This site posed a problem of mixed chemistry. The target, a DNA-binding helix-turn-helix protein from Bacteroidales, presented greasy side chains among polar groups and exposed backbone, so a nanobody had to cover the former without leaving the latter short of hydrogen bonds. All the structures and binding effects here came from a predictive model, not from the bench.

The target: MNIKEQIQKRGFTVSQVAALMTNKNGGKGITQSSLSQIINGNPSLDKLKEIASIIGISVSELLQDETSNIIICPVCGAKLELNKKEE

The starting nanobody, numbered sequentially rather than by an antibody scheme: QVQLVESGGGLAQAGGSLRLSCAASGRLSENRLDAWFRQPPGKEREFVAAGMFSNGRLYYADSVKGRFTISRDNAKNTVYLQMNSLKPEDTAVYYCAAWDNPDDYPDYYYEYWGQGTQVTVSS

Here is the predicted structure of the unmutated complex.
Amino acid sequence: MNIKEQIQKRGFTVSQVAALMTNKNGGKGITQSSLSQIINGNPSLDKLKEIASIIGISVSELLQDETSNIIICPVCGAKLELNKKEE
Amino acid sequence: QVQLVESGGGLAQAGGSLRLSCAASGRLSENRLDAWFRQPPGKEREFVAAGMFSNGRLYYADSVKGRFTISRDNAKNTVYLQMNSLKPEDTAVYYCAAWDNPDDYPDYYYEYWGQGTQVTVSS
Repeated sequence: MNIKEQIQKRGFTVSQVAALMTNKNGGKGITQSSLSQIINGNPSLDKLKEIASIIGISVSELLQDETSNIIICPVCGAKLELNKKEE
Repeated sequence: QVQLVESGGGLAQAGGSLRLSCAASGRLSENRLDAWFRQPPGKEREFVAAGMFSNGRLYYADSVKGRFTISRDNAKNTVYLQMNSLKPEDTAVYYCAAWDNPDDYPDYYYEYWGQGTQVTVSS
């Protein structure tokens, strides 16, 4: 999963993004360890949109890695080939 | 070693303005996240504003957008919160905070908080 690398590439740390993430009460601030668990686990689309918005990129950019056609399935953990063409 | 000290709090009338300052003693990197939080009486601490000034990204709570402005003077190592059009619900203790990641330890994070400054807005 590429999310930590995208955060760092944009000049942020995980702790900085965590400080800006929405908590259960609607305010801002979750723990760094909570965000690490989200990033290393199976983040919801809402969490991905929030991270992307904080660091100023799109969700598709957030999910890219150096082998951009391969992702980890969030349900089963298998490597999947992602087609870049949307049709 | 790093201490954050807020100043500029006090009593204001509704519709008035205050400018809070947060001076840092010690070294913080230019790529730190600077923020203001507040704790209204009897309520949980809540986010007000933040800036990632190395890349120019600013963040505001919806309740303060258009009224409050966060800024930073790198030469003075000071972060500001300009508070305009104050309302009684802005009454709170205001805390500055910083999330710093020194260049030598990319996986190690420093979180700093000030002691707080009281802002009271009367109608």

## Variant 1

We begin with the binder substitutions Arg57Thr and Trp99Tyr. In CDR2, Arg57 lay against target Phe12 and Ile55 and hydrogen-bonded to the backbone of Ser53 and Ile54. In CDR3, Trp99 covered target Ser15 and Ala19, its backbone bonding to Gln16. Relative to the starting design, our first running best, the pair was predicted to be highly detrimental. No reliable pose emerged, perhaps because the smaller residues covered less surface.

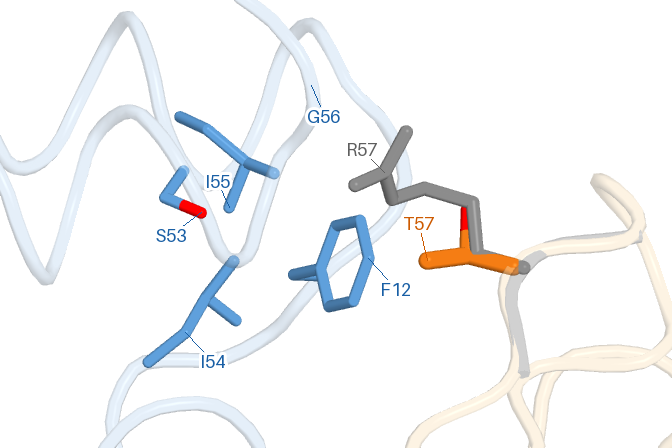
Arg57Thr overlaid on the earlier pose near target Phe12 and Ser53 to Gly56, with the old side chain gray, the new orange and target residues blue. The close-ups each come from a single predicted structure, whose polar contacts are dashed; the discussion ignores those that don't recur across predictions.

## Variant 2

Asn55Asp altered a CDR2 residue that only grazed target Arg10 and Phe12. The verdict was a probable severe impairment, with no dependable placement. Such faint contacts hardly explained it, though a charge beside Phe12 may have been costly.

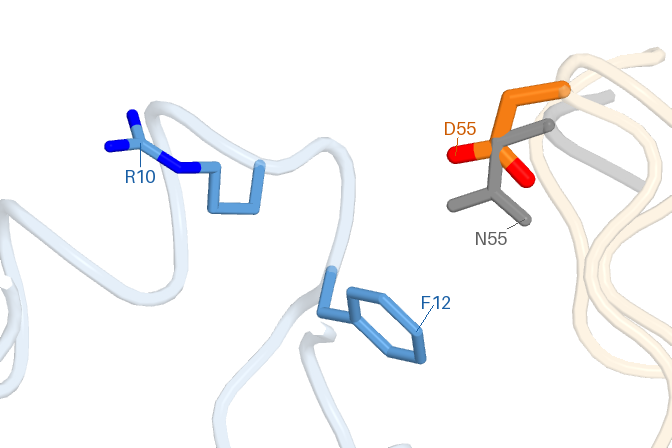
Asn55Asp beside target Arg10 and Phe12.

## Variant 3

Arg57Tyr came with Tyr59Phe. Like Arg57, Tyr59 bonded to the backbone of target Ile54, and it also rested on that residue and Leu20. Predicted binding was worse than for the running best. The nanobody relocated, with Tyr57 on target Ile71 and Leu82, and Phe59 on Ile71 and Pro74. Removing the guanidinium and hydroxyl plausibly loosened the original anchorage.

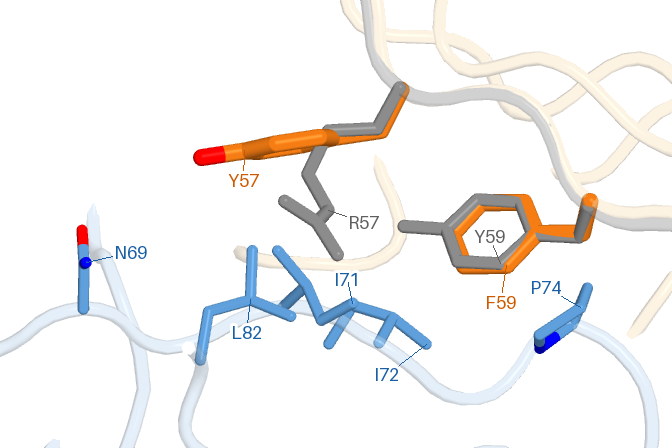
Arg57Tyr and Tyr59Phe near target Ile71, Pro74 and Leu82, with the old binder overlaid on the new pose.

## Variant 4

Leu33Ala shortened a CDR1 side chain nestled against target Gln16 and Leu20. The result was modelled as a much looser binder, lacking a credible pose. A methyl group probably could not fill leucine's space.

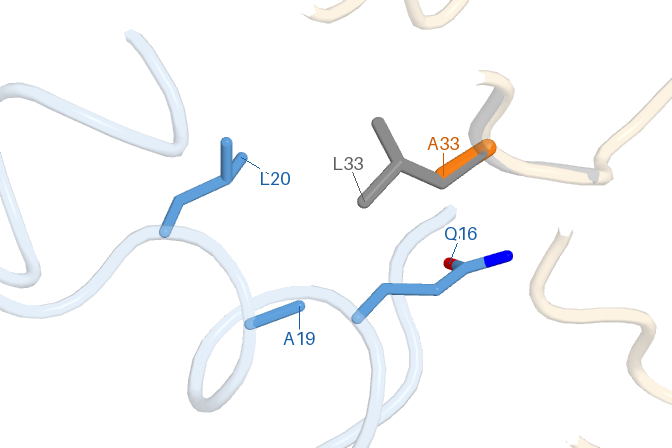
Leu33Ala overlaid on the earlier pose near target Gln16, Ala19 and Leu20.

## Variant 5

Asn55Ile and Arg57Tyr replaced a marginal contact and a backbone-binding arginine, both near target Phe12. Following them, the predicted complex was far less stable, its arrangement unresolved. Losing arginine's hydrogen bonds was a plausible cause, but neither change was tested alone.

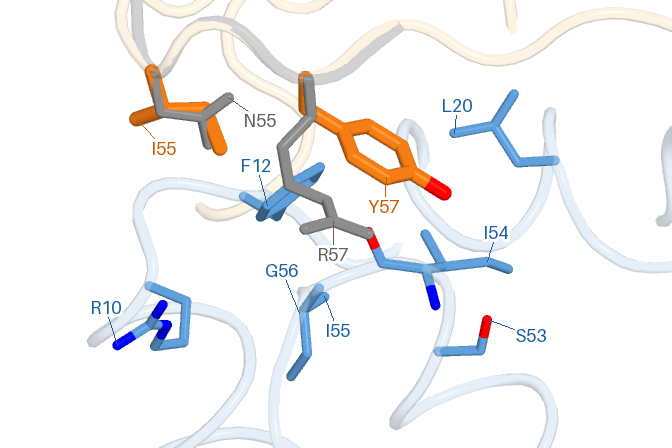
Asn55Ile and Arg57Tyr overlaid on the earlier pose near target Arg10, Phe12 and Ile54.

## Variant 6

Ala50Lys and Asn101Gly changed a CDR2 residue brushing target Leu20 and a CDR3 residue resting on target Thr13. They were likely to be very harmful to binding, and no convincing pose appeared. Lysine may have crowded a greasy spot, or glycine slackened the loop.

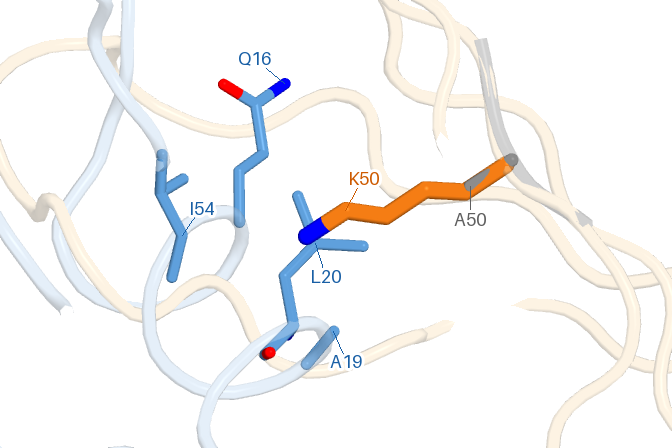
Ala50Lys overlaid on the earlier pose near target Leu20 and Ile54.

## Variant 7

Asn55Asp returned with Arg57Asn, at the positions flanking target Phe12. This was a probable major impairment, leaving the binding mode uncertain. Asp55 alone had done likewise, so the shorter residue at 57 could not be judged separately.

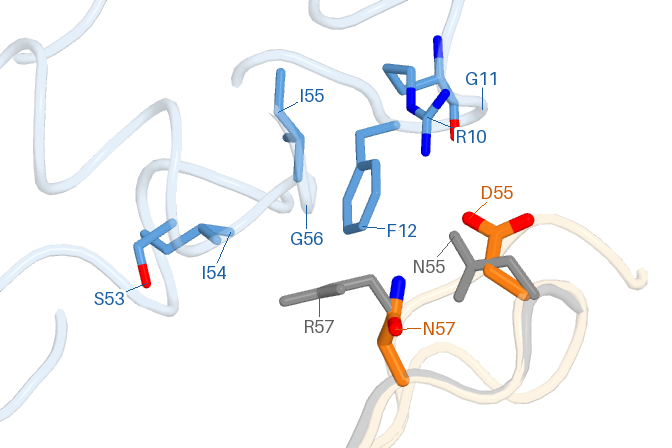
Asn55Asp and Arg57Asn overlaid on the earlier pose near target Arg10, Phe12 and Ser53.

## Variant 8

Asn31Glu and Arg32Tyr sat in CDR1, where the backbone of Asn31 bonded to target Gln16 and Arg32 skimmed it. Computed binding fell far below that of the running best, without a trustworthy pose. Since a backbone bond can survive substitution, the contacts offered no clear explanation.

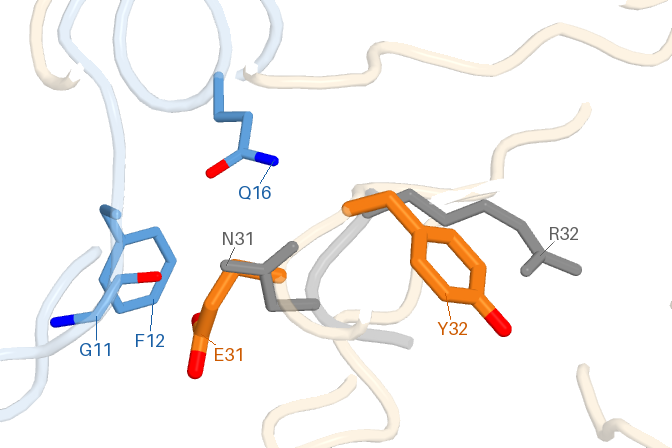
Asn31Glu and Arg32Tyr overlaid on the earlier pose near target Phe12 and Gln16.

## Variant 9

Met52Lys replaced a CDR2 side chain lying against target Phe12 and Gln16. It gave a tighter predicted binder, which became the running best. Lys52 kept the Phe12 contact and added hydrogen bonds to target Gln16 and the Gly11 backbone. Its hydrocarbon stem apparently did methionine's job while its amine reached polar partners.

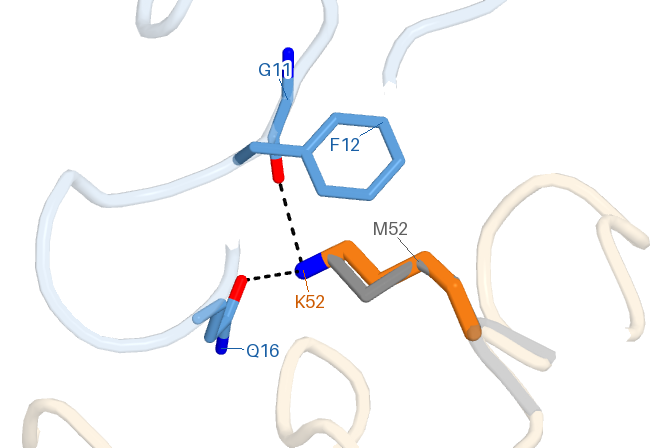
Met52Lys with target Gly11, Phe12 and Gln16.

## Variant 10

Asn31Thr and Lys52Val changed two residues bonded to target Gln16. The modelled complex was much less stable, with no firm pose. Valine lacks lysine's reach and amine, a likely cost, though Thr31 may have contributed.

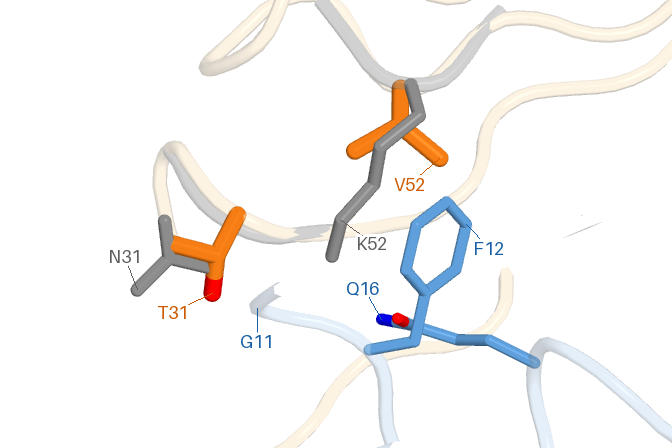
Asn31Thr and Lys52Val overlaid on the earlier pose near target Gly11, Phe12 and Gln16.

## Variant 11

Leu33Thr accompanied Tyr109Val. Leu33 met target Gln16 and Leu20, while Tyr109, in CDR3, lay on target Ser15 and Gln32. The pair was expected to damage binding badly, and the nanobody found no assured position. Both shorter side chains presumably sacrificed packing.

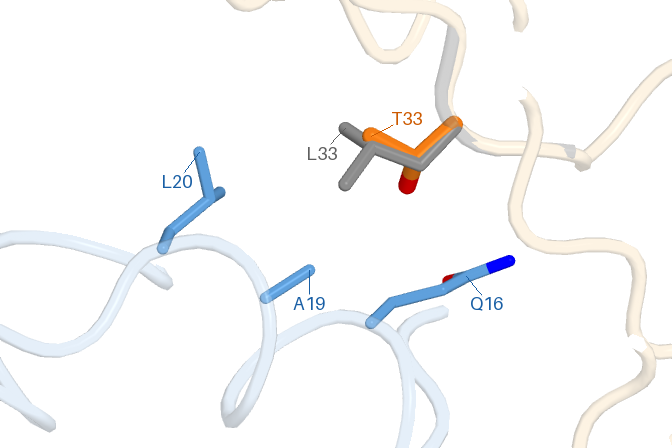
Leu33Thr overlaid on the earlier pose near target Gln16, Ala19 and Leu20.

## Variant 12

Tyr59Leu and Tyr109Phe replaced the tyrosines on target Leu20 and Ile54, and on Ser15 and Gln32, respectively. It was a probable wash, and the running best stood. Phe109 kept both contacts, suggesting that the ring sufficed. Leu59 retained only its packing on Ile54. Perhaps in compensation, binder Ala50 met target Leu20, and binder Asn55 bonded to the target's Arg10 backbone.

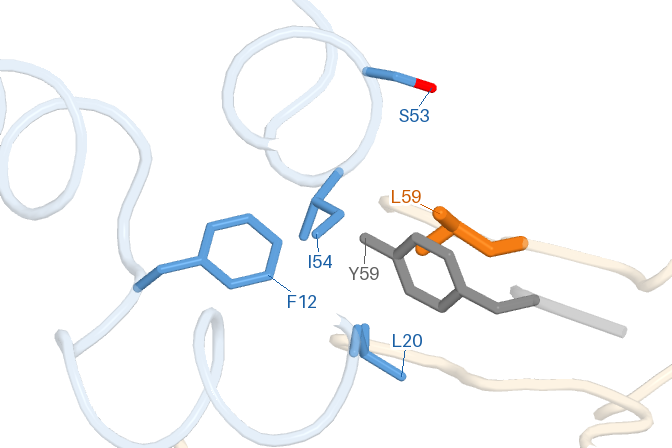
Tyr59Leu near target Phe12, Leu20 and Ile54.

## Variant 13

Pro106Asp and Asp107Asn changed CDR3 neighbors with no consistent target contact in the running best, although Asp107 had paired with target Lys4 in the starting design. Predicted binding surpassed that of the running best, and both were carried forward. Asp106 formed a salt bridge with Lys4, packed against it and target Val14, and bonded to the Val14 backbone. Asn107 stayed unengaged, while binder Asn55 settled on target Phe12. Shifting the charge may have positioned it better, though neither substitution was isolated.

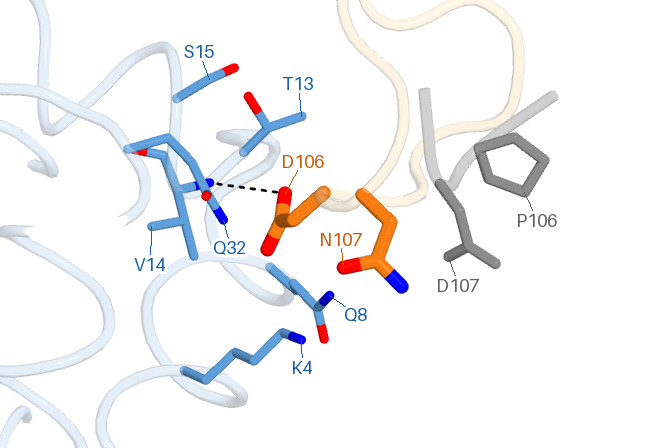
Pro106Asp and Asp107Asn near target Lys4 and Val14, with the old binder overlaid on the new pose.

## Variant 14

Asn55Val came with Asn101Ser. By now Asn55 leaned on target Phe12, and Asn101 touched target Thr13 and bonded to Ser15. The resulting binder was computed to be tighter and became the running best. Val55 stayed on Phe12, Ser101 scarcely reached Thr13, and Asp106 lost its packing on target Val14. Valine may have suited the aromatic ring better, but the contacts alone did not explain the gain.

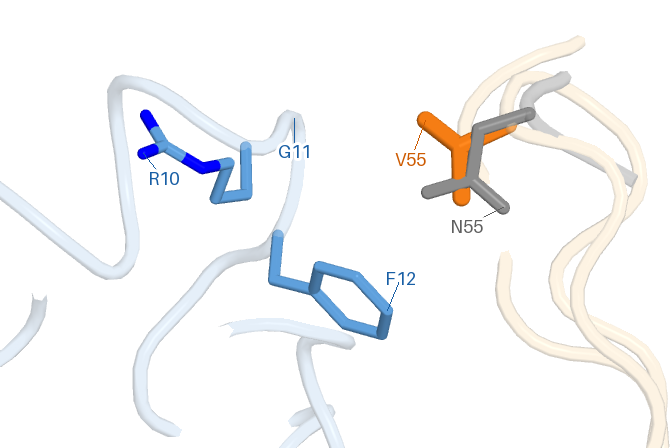
Asn55Val near target Arg10, Gly11 and Phe12.

## Variant 15

Leu33Ile and Tyr105Leu altered the residue on target Gln16 and Leu20 and a CDR3 residue glancing off target Lys4 and Gln8. The complex was predicted to be far less stable, its pose doubtful. Isoleucine's earlier branch may have fitted poorly, or Tyr105 may have supported its loop.

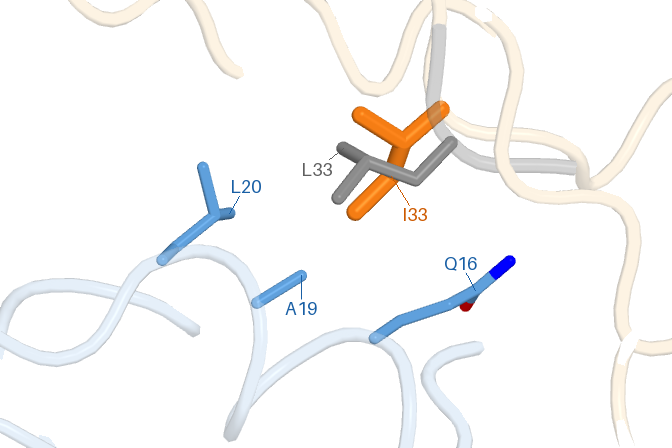
Leu33Ile near target Gln16, Ala19 and Leu20.

## Variant 16

Lys52Arg and Tyr109Ile replaced the lysine spanning target Gly11, Phe12 and Gln16, and the ring over target Ser15 and Gln32. They were likely to be strongly detrimental, yielding no reliable pose. Arginine preserved the charge but perhaps not the fit, and isoleucine offered no flat face.

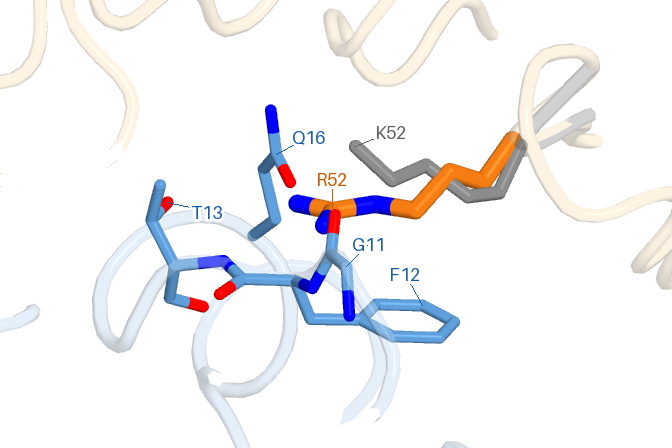
Lys52Arg overlaid on the earlier pose near target Gly11, Phe12 and Gln16.

## Variant 17

Leu33Arg and Arg57Ala changed the leucine on target Gln16 and Leu20, and the arginine along target Phe12 and Ser53 to Gly56. The outcome was a probable steep loss, with no settled placement. Either a charge against Leu20 or the missing hydrogen bonds could have accounted for it.

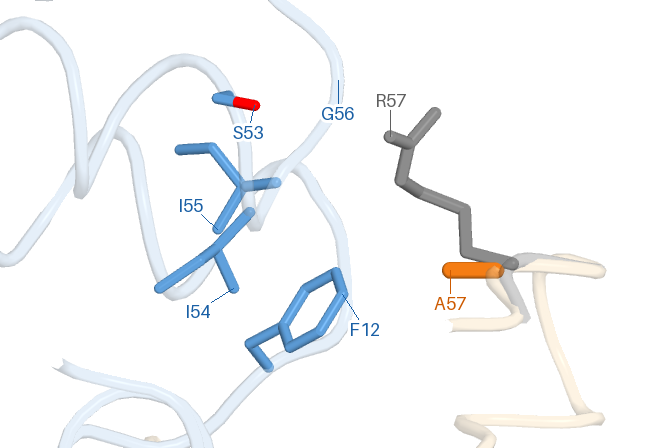
Arg57Ala overlaid on the earlier pose near target Phe12 and Ser53 to Gly56.

## What the target wanted

The overall best was variant 14, carrying Met52Lys, Asn55Val, Asn101Ser, Pro106Asp and Asp107Asn. Its predicted binding was far better than the starting design's, with a confidently modelled interface.

Its sequence: QVQLVESGGGLAQAGGSLRLSCAASGRLSENRLDAWFRQPPGKEREFVAAGKFSVGRLYYADSVKGRFTISRDNAKNTVYLQMNSLKPEDTAVYYCAAWDSPDDYDNYYYEYWGQGTQVTVSS

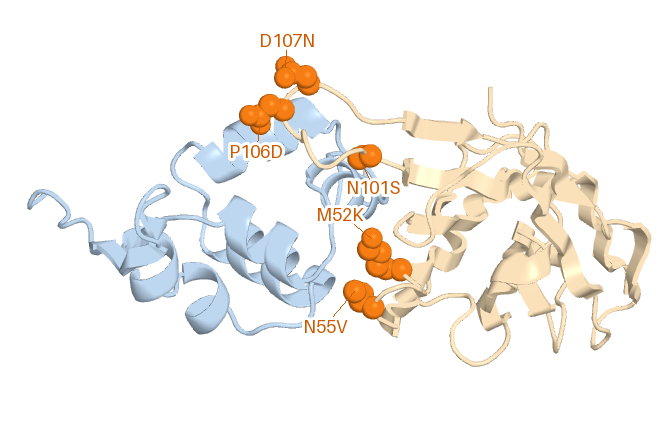
The final complex, with the target pale blue, the binder pale orange and side chains differing from the start as orange spheres.

The predictions favored side chains combining packing with hydrogen bonding: binder Lys52 across target Gly11, Phe12 and Gln16, and binder Arg57 between target Phe12 and the backbone of Ser53 and Ile54. They favored nonpolar cover from Leu33 and framework Phe47 on target Leu20, and from Val55 on target Phe12. The backbones of Asn31 and Trp99 held target Gln16.

Tyr59 covered target Ile54, and Tyr109 covered target Ser15 and Gln32, though leucine at 59 and phenylalanine at 109 were tolerated together. Aspartate at 106 with asparagine at 107 was also favored, although neither was among the final design's steady contacts.

The clearest things to avoid were alanine at binder position 33 and aspartate at 55, each tested alone. Every variant that replaced Leu33, Arg57 or Lys52, or removed the ring at 109, was also predicted to bind worse, but paired substitutions usually left the blame shared.